The target is a bacterial PIN domain-containing protein.

Target sequence: MKIYLDNCCFNRPFDDQLQLRILLESEAKLRIQENIRSGTFELVWSYILDYENSQNPFLERREQIIKWRRYSDKDIEENEEVLNIASMIMKHGIKKLDSLHLACAIEANTDYFLTTDDGVIKKAKYIKNIQIVDPIAFIKEVNI

Starting minibinder sequence: SKEELIRRFKALRKEVPAEHQSDYDEVAAGIADGDKERIAYHRNRIRPNAYADPEFLARNEDEVNSLRRAIFDYLTQ

Co-folded model of the target and the binder:
């Protein structure tokens, strides 16, 4: 099973929120990471992940994310097909950067696109050829 | 079932030092009362201790992993 993590799935989005949310997101991300390390999940990487990570001003966070690149089995480069797919996705009101992430995941034939961005999830019905889920829903669906 | 989860937490409680047993009791009580935040608060306190004791983990790894999954399923239903 190939998975693509949106940049937000590498970090916890609401660290100061309710204890329940912290527990559930933490457990979900921990299980996903365990399955990436074991090779159960094939991690997809892309030039957009590298770009977005490079824009993060915090060195520690950049280094934390880049450590995951070595576990990836596929690294999508910019190409005409990715740009065409992203343009089509943008027509549904999805922001450019998110559309490029999705396009890379689709180009890689990714089974699941994992994100905590509610705006992207709400628009998942318009995007074919990939399942778009949050990490908590993902763990429940694949039963890990 | 929540009754089974309560029994499993109480059984696991017996394997830890007395100073950590209260958090296991609180998770069981939270399950009984349906208090998800109480469950989460005390479950979060248990995690560091379980991973810090290699002998406990070696004896109980399968049950710990199974129970982590079951609690996640309960909390997300």

All structures and outcomes here are computed predictions, judged at the interface rather than measured.

## Trial 1

Problem: The starting design, the first template, has no reliable docked position, so its Lys36 has no clear partner. Is the K36E variant predicted to bind more tightly?

Solution: No, predicted binding is weaker. The variant's placement is also uncertain, so contacts cannot explain why.

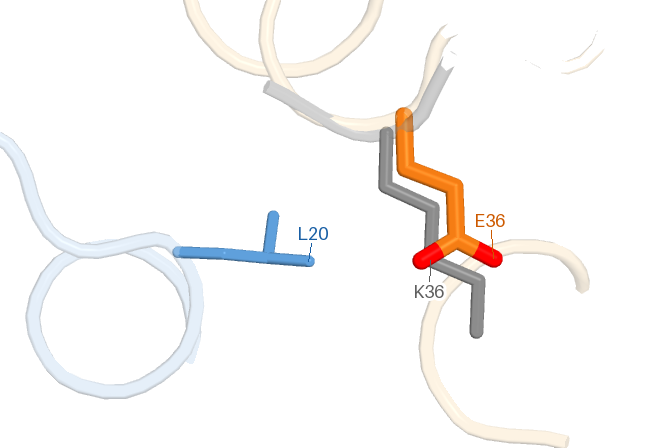
K36E near target Leu20, with old side chains gray, new ones orange and target residues blue. Here and below, any dashes link polar atoms that lie close in one sampled model; the text follows the consensus of the predictions, so the two can differ.

## Trial 2

Problem: Binder Tyr41 and Arg43 in helix 3, and terminal Gln77, also lack dependable contacts. Is Y41F+R43K+Q77Y expected to improve or spoil binding?

Solution: It is expected to spoil it. Docking remains uncertain, and no single edit can be blamed.

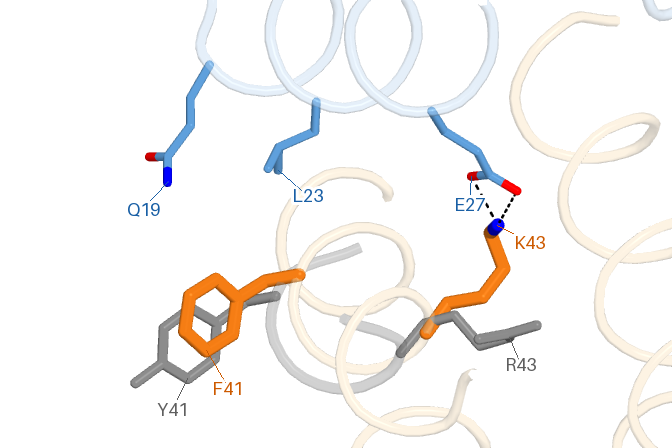
R43K and Y41F near target Gln19, Leu23 and Glu27, with the old binder overlaid on the new pose.

## Trial 3

Problem: Binder Glu37, in helix 3, has no established partner. How does E37Q affect predicted binding?

Solution: Very positively, and this becomes the template. The binder now docks, with Gln37 grazing target Gln17, Gln19 and Leu20. Such light contacts hardly explain so large a gain.

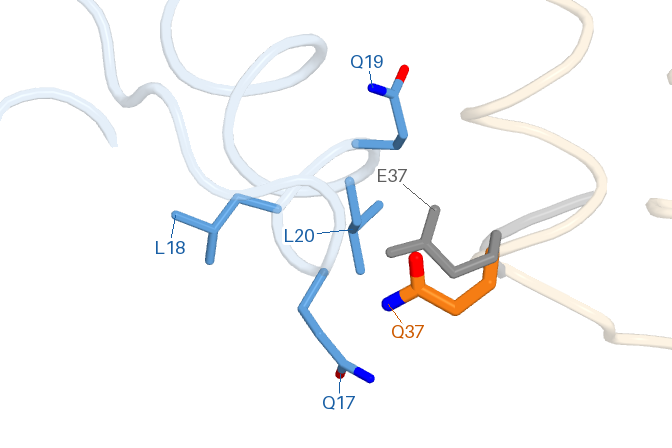
E37Q beside target Gln17, Leu18, Gln19 and Leu20.

## Trial 4

Problem: Binder Arg43 rests against target Leu23. Is the R43M variant predicted to bind more tightly than the template?

Solution: Yes, and the edit is kept. Met43 retains the contact, and binder Asn44 now meets Leu23 too. A flexible, uncharged side chain probably suits this hydrophobic spot better than arginine.

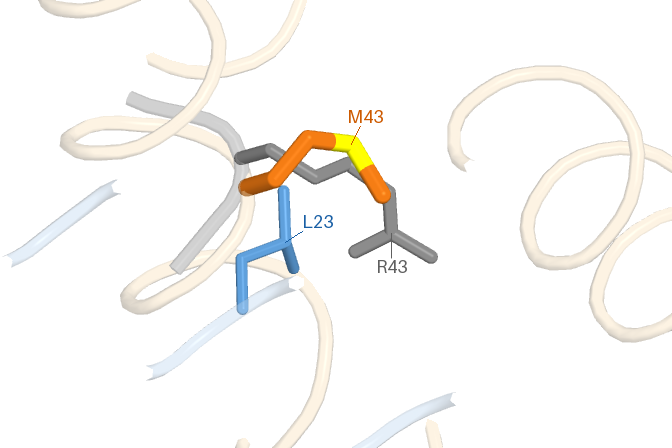
R43M beside target Leu23.

## Trial 5

Problem: Binder Lys36, in helix 3, now lies against target Leu20. Is K36E expected to help or hurt this template?

Solution: It seems to do neither, and the template stays. Glu36 still meets Leu20, although binder Leu75 no longer does. Charge here appears to matter little in this docked design.

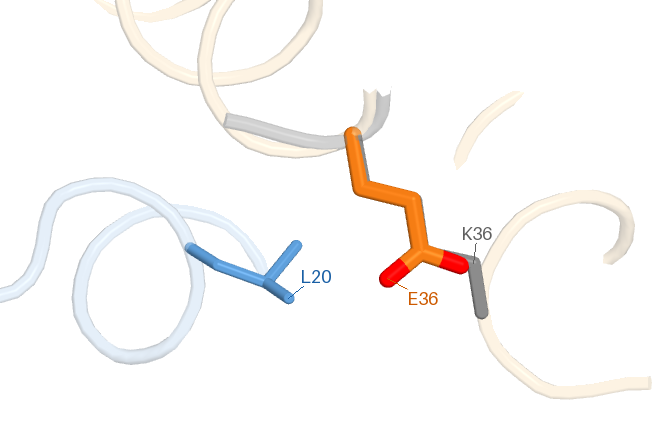
K36E beside target Leu20.

## Trial 6

Problem: Binder Thr76, in helix 4, touches target Leu24 and Lys140, hydrogen-bonding to the lysine through side chain and backbone. What does T76I do to predicted binding?

Solution: It weakens it, and Thr76 stays. Ile76 touches both residues but loses the hydrogen bonds, while binder Phe72 trades target Ile136 for Ala28. The missing hydroxyl and that shift may both contribute.

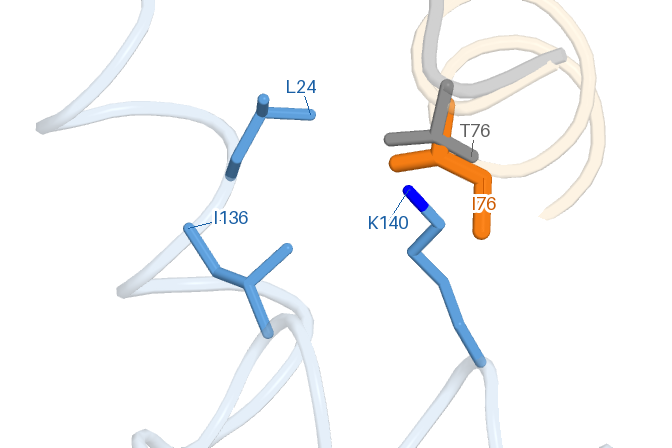
T76I near target Leu24, Ile136 and Lys140.

## Trial 7

Problem: Ser1, at the binder's N-terminus, makes no lasting target contact. Does S1G tighten modelled binding?

Solution: No, it is essentially unchanged, and the template stays. Gly1 is likewise away from the interface.

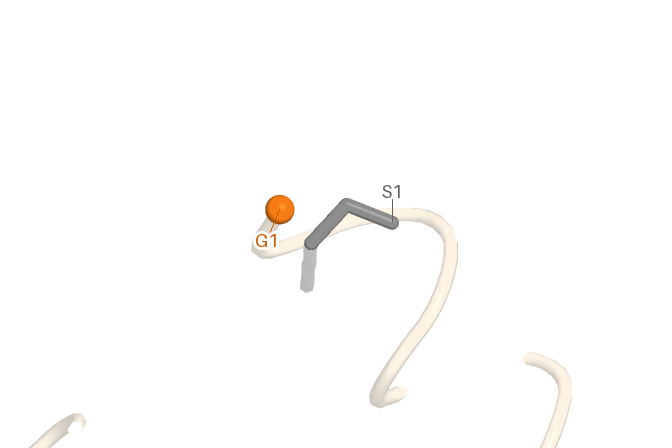
S1G, with no target residue close enough to draw.

## Trial 8

Problem: In binder helix 3, Gln37 grazes target Gln19 and Leu20. Asn44 hydrogen-bonds to target Gln19 and touches Leu23, while Arg47 skims target Leu23, Ser26, Glu27 and Leu30. Is Q37E+N44L+R47L predicted to improve or spoil binding?

Solution: It is predicted to improve it, and all three edits enter the template. Glu37 nestles against target Leu18, Gln19 and Leu20, hydrogen-bonding to the backbone of the last two. Leu44 gives up asparagine's hydrogen bonds but covers target Gln19, Ile22 and Leu23, and Leu47 only grazes Leu23.

Backbone anchoring and added hydrophobic packing may both help, but their shares cannot be separated. The poorly docked starting design also had Glu37, so its value probably depends on its neighbours.

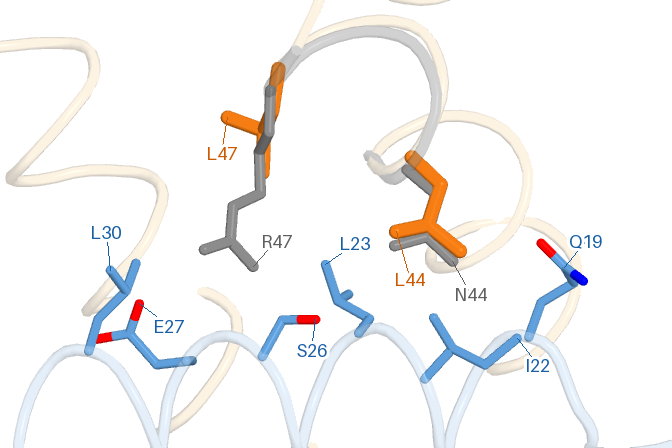
N44L and R47L near target Gln19, Ile22, Leu23 and Glu27.

## Trial 9

Problem: Binder Pro48, in helix 3, has no persistent target contact. How is predicted binding affected by P48R?

Solution: It isn't, really, and Pro48 stays. Arginine finds no steady partner either.

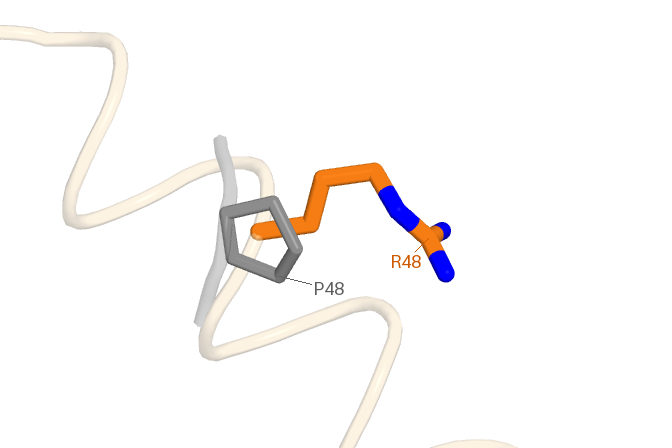
P48R, with no target residue near enough to show.

## Trial 10

Problem: Binder Leu75, in helix 4, sits against target Leu20 and Leu24. Is the L75K variant expected to bind more tightly?

Solution: No, predicted binding is much weaker, and the edit is dropped. Lys75 only brushes Leu24. A long, charged side chain probably fits poorly beside these leucines.

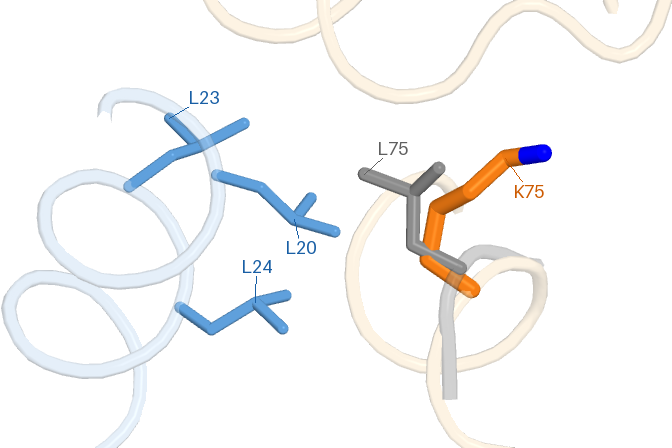
L75K near target Leu20, Leu23 and Leu24.

## Trial 11

Problem: Binder Phe72, in helix 4, contacts target Leu24, Glu27, Arg31, Ile136 and Ile139. Would F72L strengthen or weaken modelled binding?

Solution: It weakens it greatly, so Phe72 stays. The variant no longer docks reliably. Leucine is hydrophobic too, but probably cannot fill the space that the aromatic ring spans.

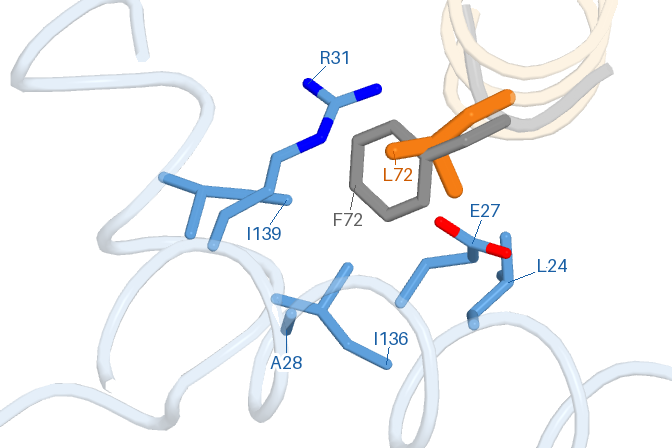
F72L among target Leu24, Glu27, Arg31, Ile136 and Ile139.

## Trial 12

Problem: In binder helix 4, Arg68 forms a salt bridge with target Glu27 and touches Leu30. Leu75 meets target Leu20 and Leu24, and Thr76 meets target Leu24 and Lys140. How does R68Y+L75I+T76Q affect predicted binding?

Solution: Very negatively, and the template stays. The binder's placement becomes uncertain. Tyrosine cannot form the salt bridge, but the other edits could also be responsible.

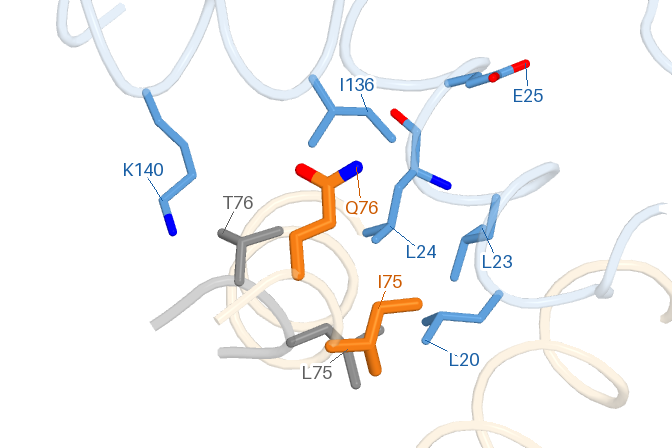
T76Q and L75I, overlaid on the earlier pose, near target Leu20, Leu24 and Lys140.

## Trial 13

Problem: Binder Glu37 lies against target Leu18, Gln19 and Leu20, hydrogen-bonding to the backbone of the last two. Is the E37L variant predicted to bind more tightly?

Solution: No, it is predicted to bind far more weakly, and Glu37 stays. Leu37 touches only Leu20. Backbone NH groups near the start of a helix often need an acceptor, which glutamate probably supplies and leucine's side chain cannot.

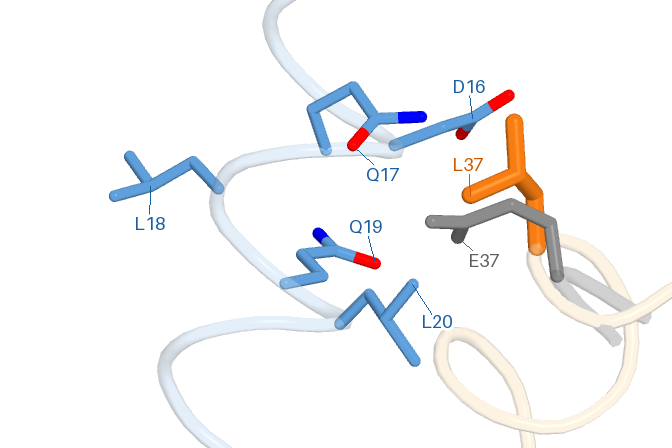
E37L near target Leu18, Gln19 and Leu20.

## Trial 14

Problem: Binder Leu75 contacts target Leu20 and Leu24. Is L75Y expected to improve or spoil binding?

Solution: It is expected to spoil it badly, and is dropped. Tyr75 reaches both leucines, but binder Glu37 loses its hydrogen bond to target Leu20, and binder Ala40 loses target Leu23. The bulky ring may push helix 3 out of place.

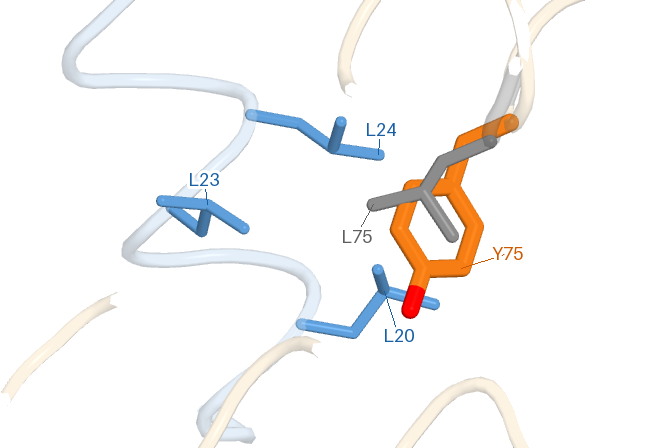
L75Y near target Leu20, Leu23 and Leu24.

## Trial 15

Problem: Binder Leu75 still rests on target Leu20 and Leu24. What does L75S do to predicted binding?

Solution: Very little, and the template stays. Ser75 only skims both leucines. Taken with lysine and tyrosine, this suggests that avoiding a long charged or bulky side chain matters more than leucine's own packing.

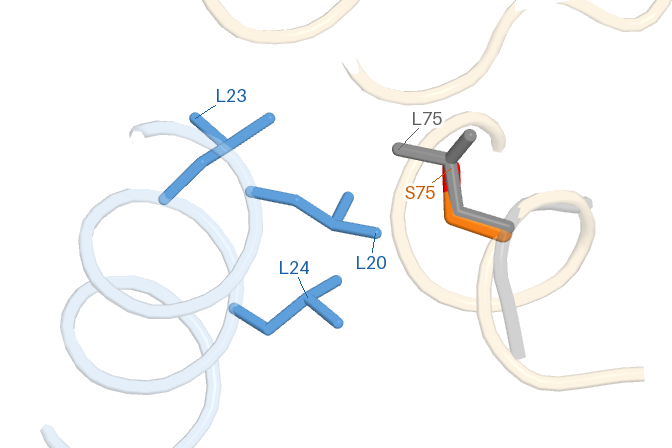
L75S near target Leu20, Leu23 and Leu24.

## Trial 16

Problem: Binder Met43 lies against target Leu23. Does M43L give tighter modelled binding?

Solution: No, it is weaker, and Met43 stays. Leu43 keeps the contact, but binder Arg68 loses target Leu30, and binder Arg69 and Asp73 lose their salt bridges to target Glu34 and Arg31, respectively. The branched side chain may shift how helix 4 sits, so hydrophobicity alone seems insufficient.

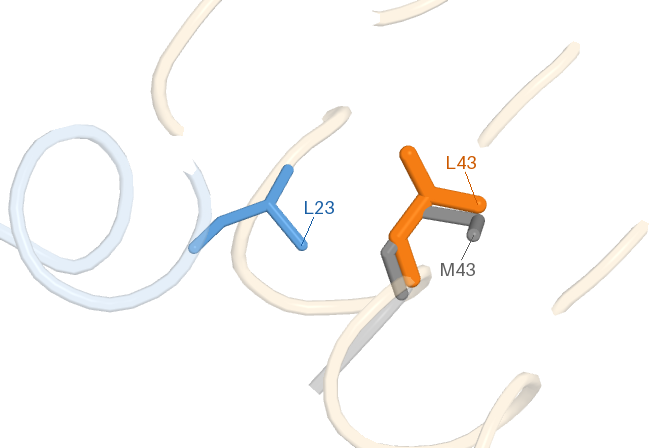
M43L beside target Leu23.

## Trial 17

Problem: Binder Glu37 touches target Leu18 and hydrogen-bonds to the backbone of Gln19 and Leu20. Is E37P predicted to help or hurt binding?

Solution: It is predicted to hurt it, and is dropped. Pro37 holds no lasting target contact. Like leucine, it offers no side-chain acceptor, and it may also disturb the helix.

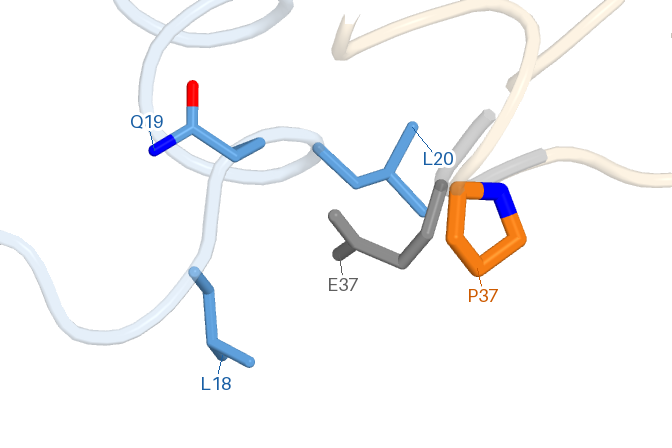
E37P near target Leu18, Gln19 and Leu20.

## Trial 18

Problem: Binder Glu37 bonds to the target backbone at Gln19 and Leu20, and binder Tyr41 grazes Gln19. In helix 4, binder Arg69 forms a salt bridge with target Glu34 and hydrogen-bonds to the backbone of target Ile144. It also lies against the like-charged target Arg31, bonding to it through its own backbone. How does E37M+Y41W+R69A affect predicted binding?

Solution: Negatively, and the template stays. Met37 and Trp41 only brush Gln19, and Ala69 keeps just the backbone bond to Arg31. Lost polar contacts at both ends of the interface plausibly outweigh any relief of charge repulsion, though no edit is isolated.

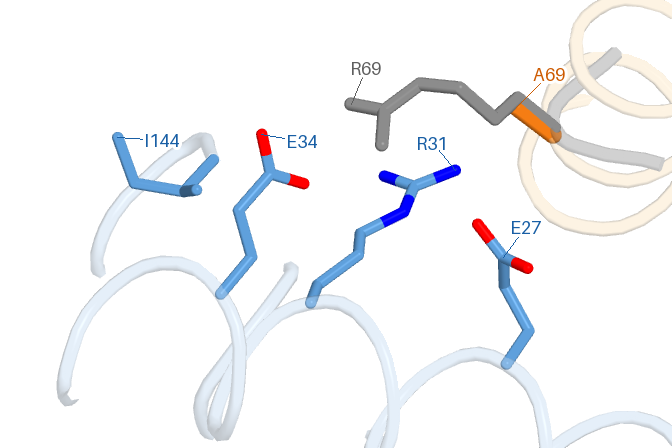
R69A near target Glu27, Arg31, Glu34 and Ile144.

## The final design

The best design comes from trial 8. It docks confidently and is predicted to bind far better than the start. Because position 37 returns to glutamate, its net edits are R43M+N44L+R47L.

Final sequence: SKEELIRRFKALRKEVPAEHQSDYDEVAAGIADGDKERIAYHMLRILPNAYADPEFLARNEDEVNSLRRAIFDYLTQ

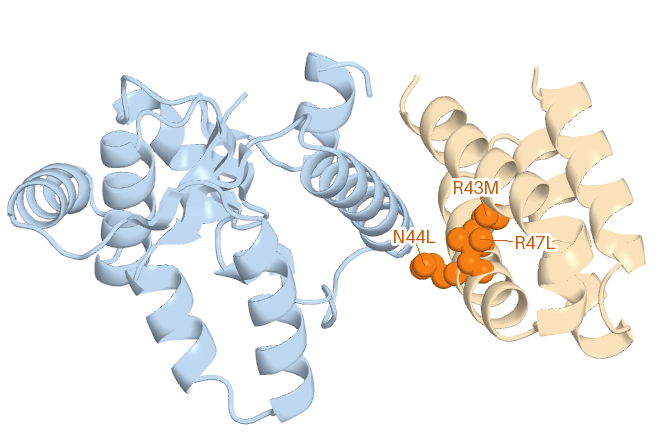
The final complex, with the target pale blue, the binder pale orange and side chains that differ from the start as orange spheres.

## What this target wants

The predictions favor binder helices 3 and 4 covering target Leu20, Ile22, Leu23 and Leu24, with polar contacts at the edges.

On helix 3, they favor Glu37 bonding to the target backbone at Gln19 and Leu20, and flexible Met43 against target Leu23. Ala40 and Leu44 complete the packing, though neither is tested alone.

On helix 4, they favor aromatic Phe72 reaching target Leu24, Ile136 and Ile139, leucine or serine at 75, and threonine at 76 beside target Lys140. Binder Arg68, Arg69 and Asp73 pair with target Glu27, Glu34 and Arg31, respectively, although their individual worth is untested.

The predictions argue against leucine or proline at binder position 37, arginine or leucine at 43, leucine at 72, lysine or tyrosine at 75, and isoleucine at 76. Edits at binder positions 1 and 48, off the interface, make no appreciable predicted difference.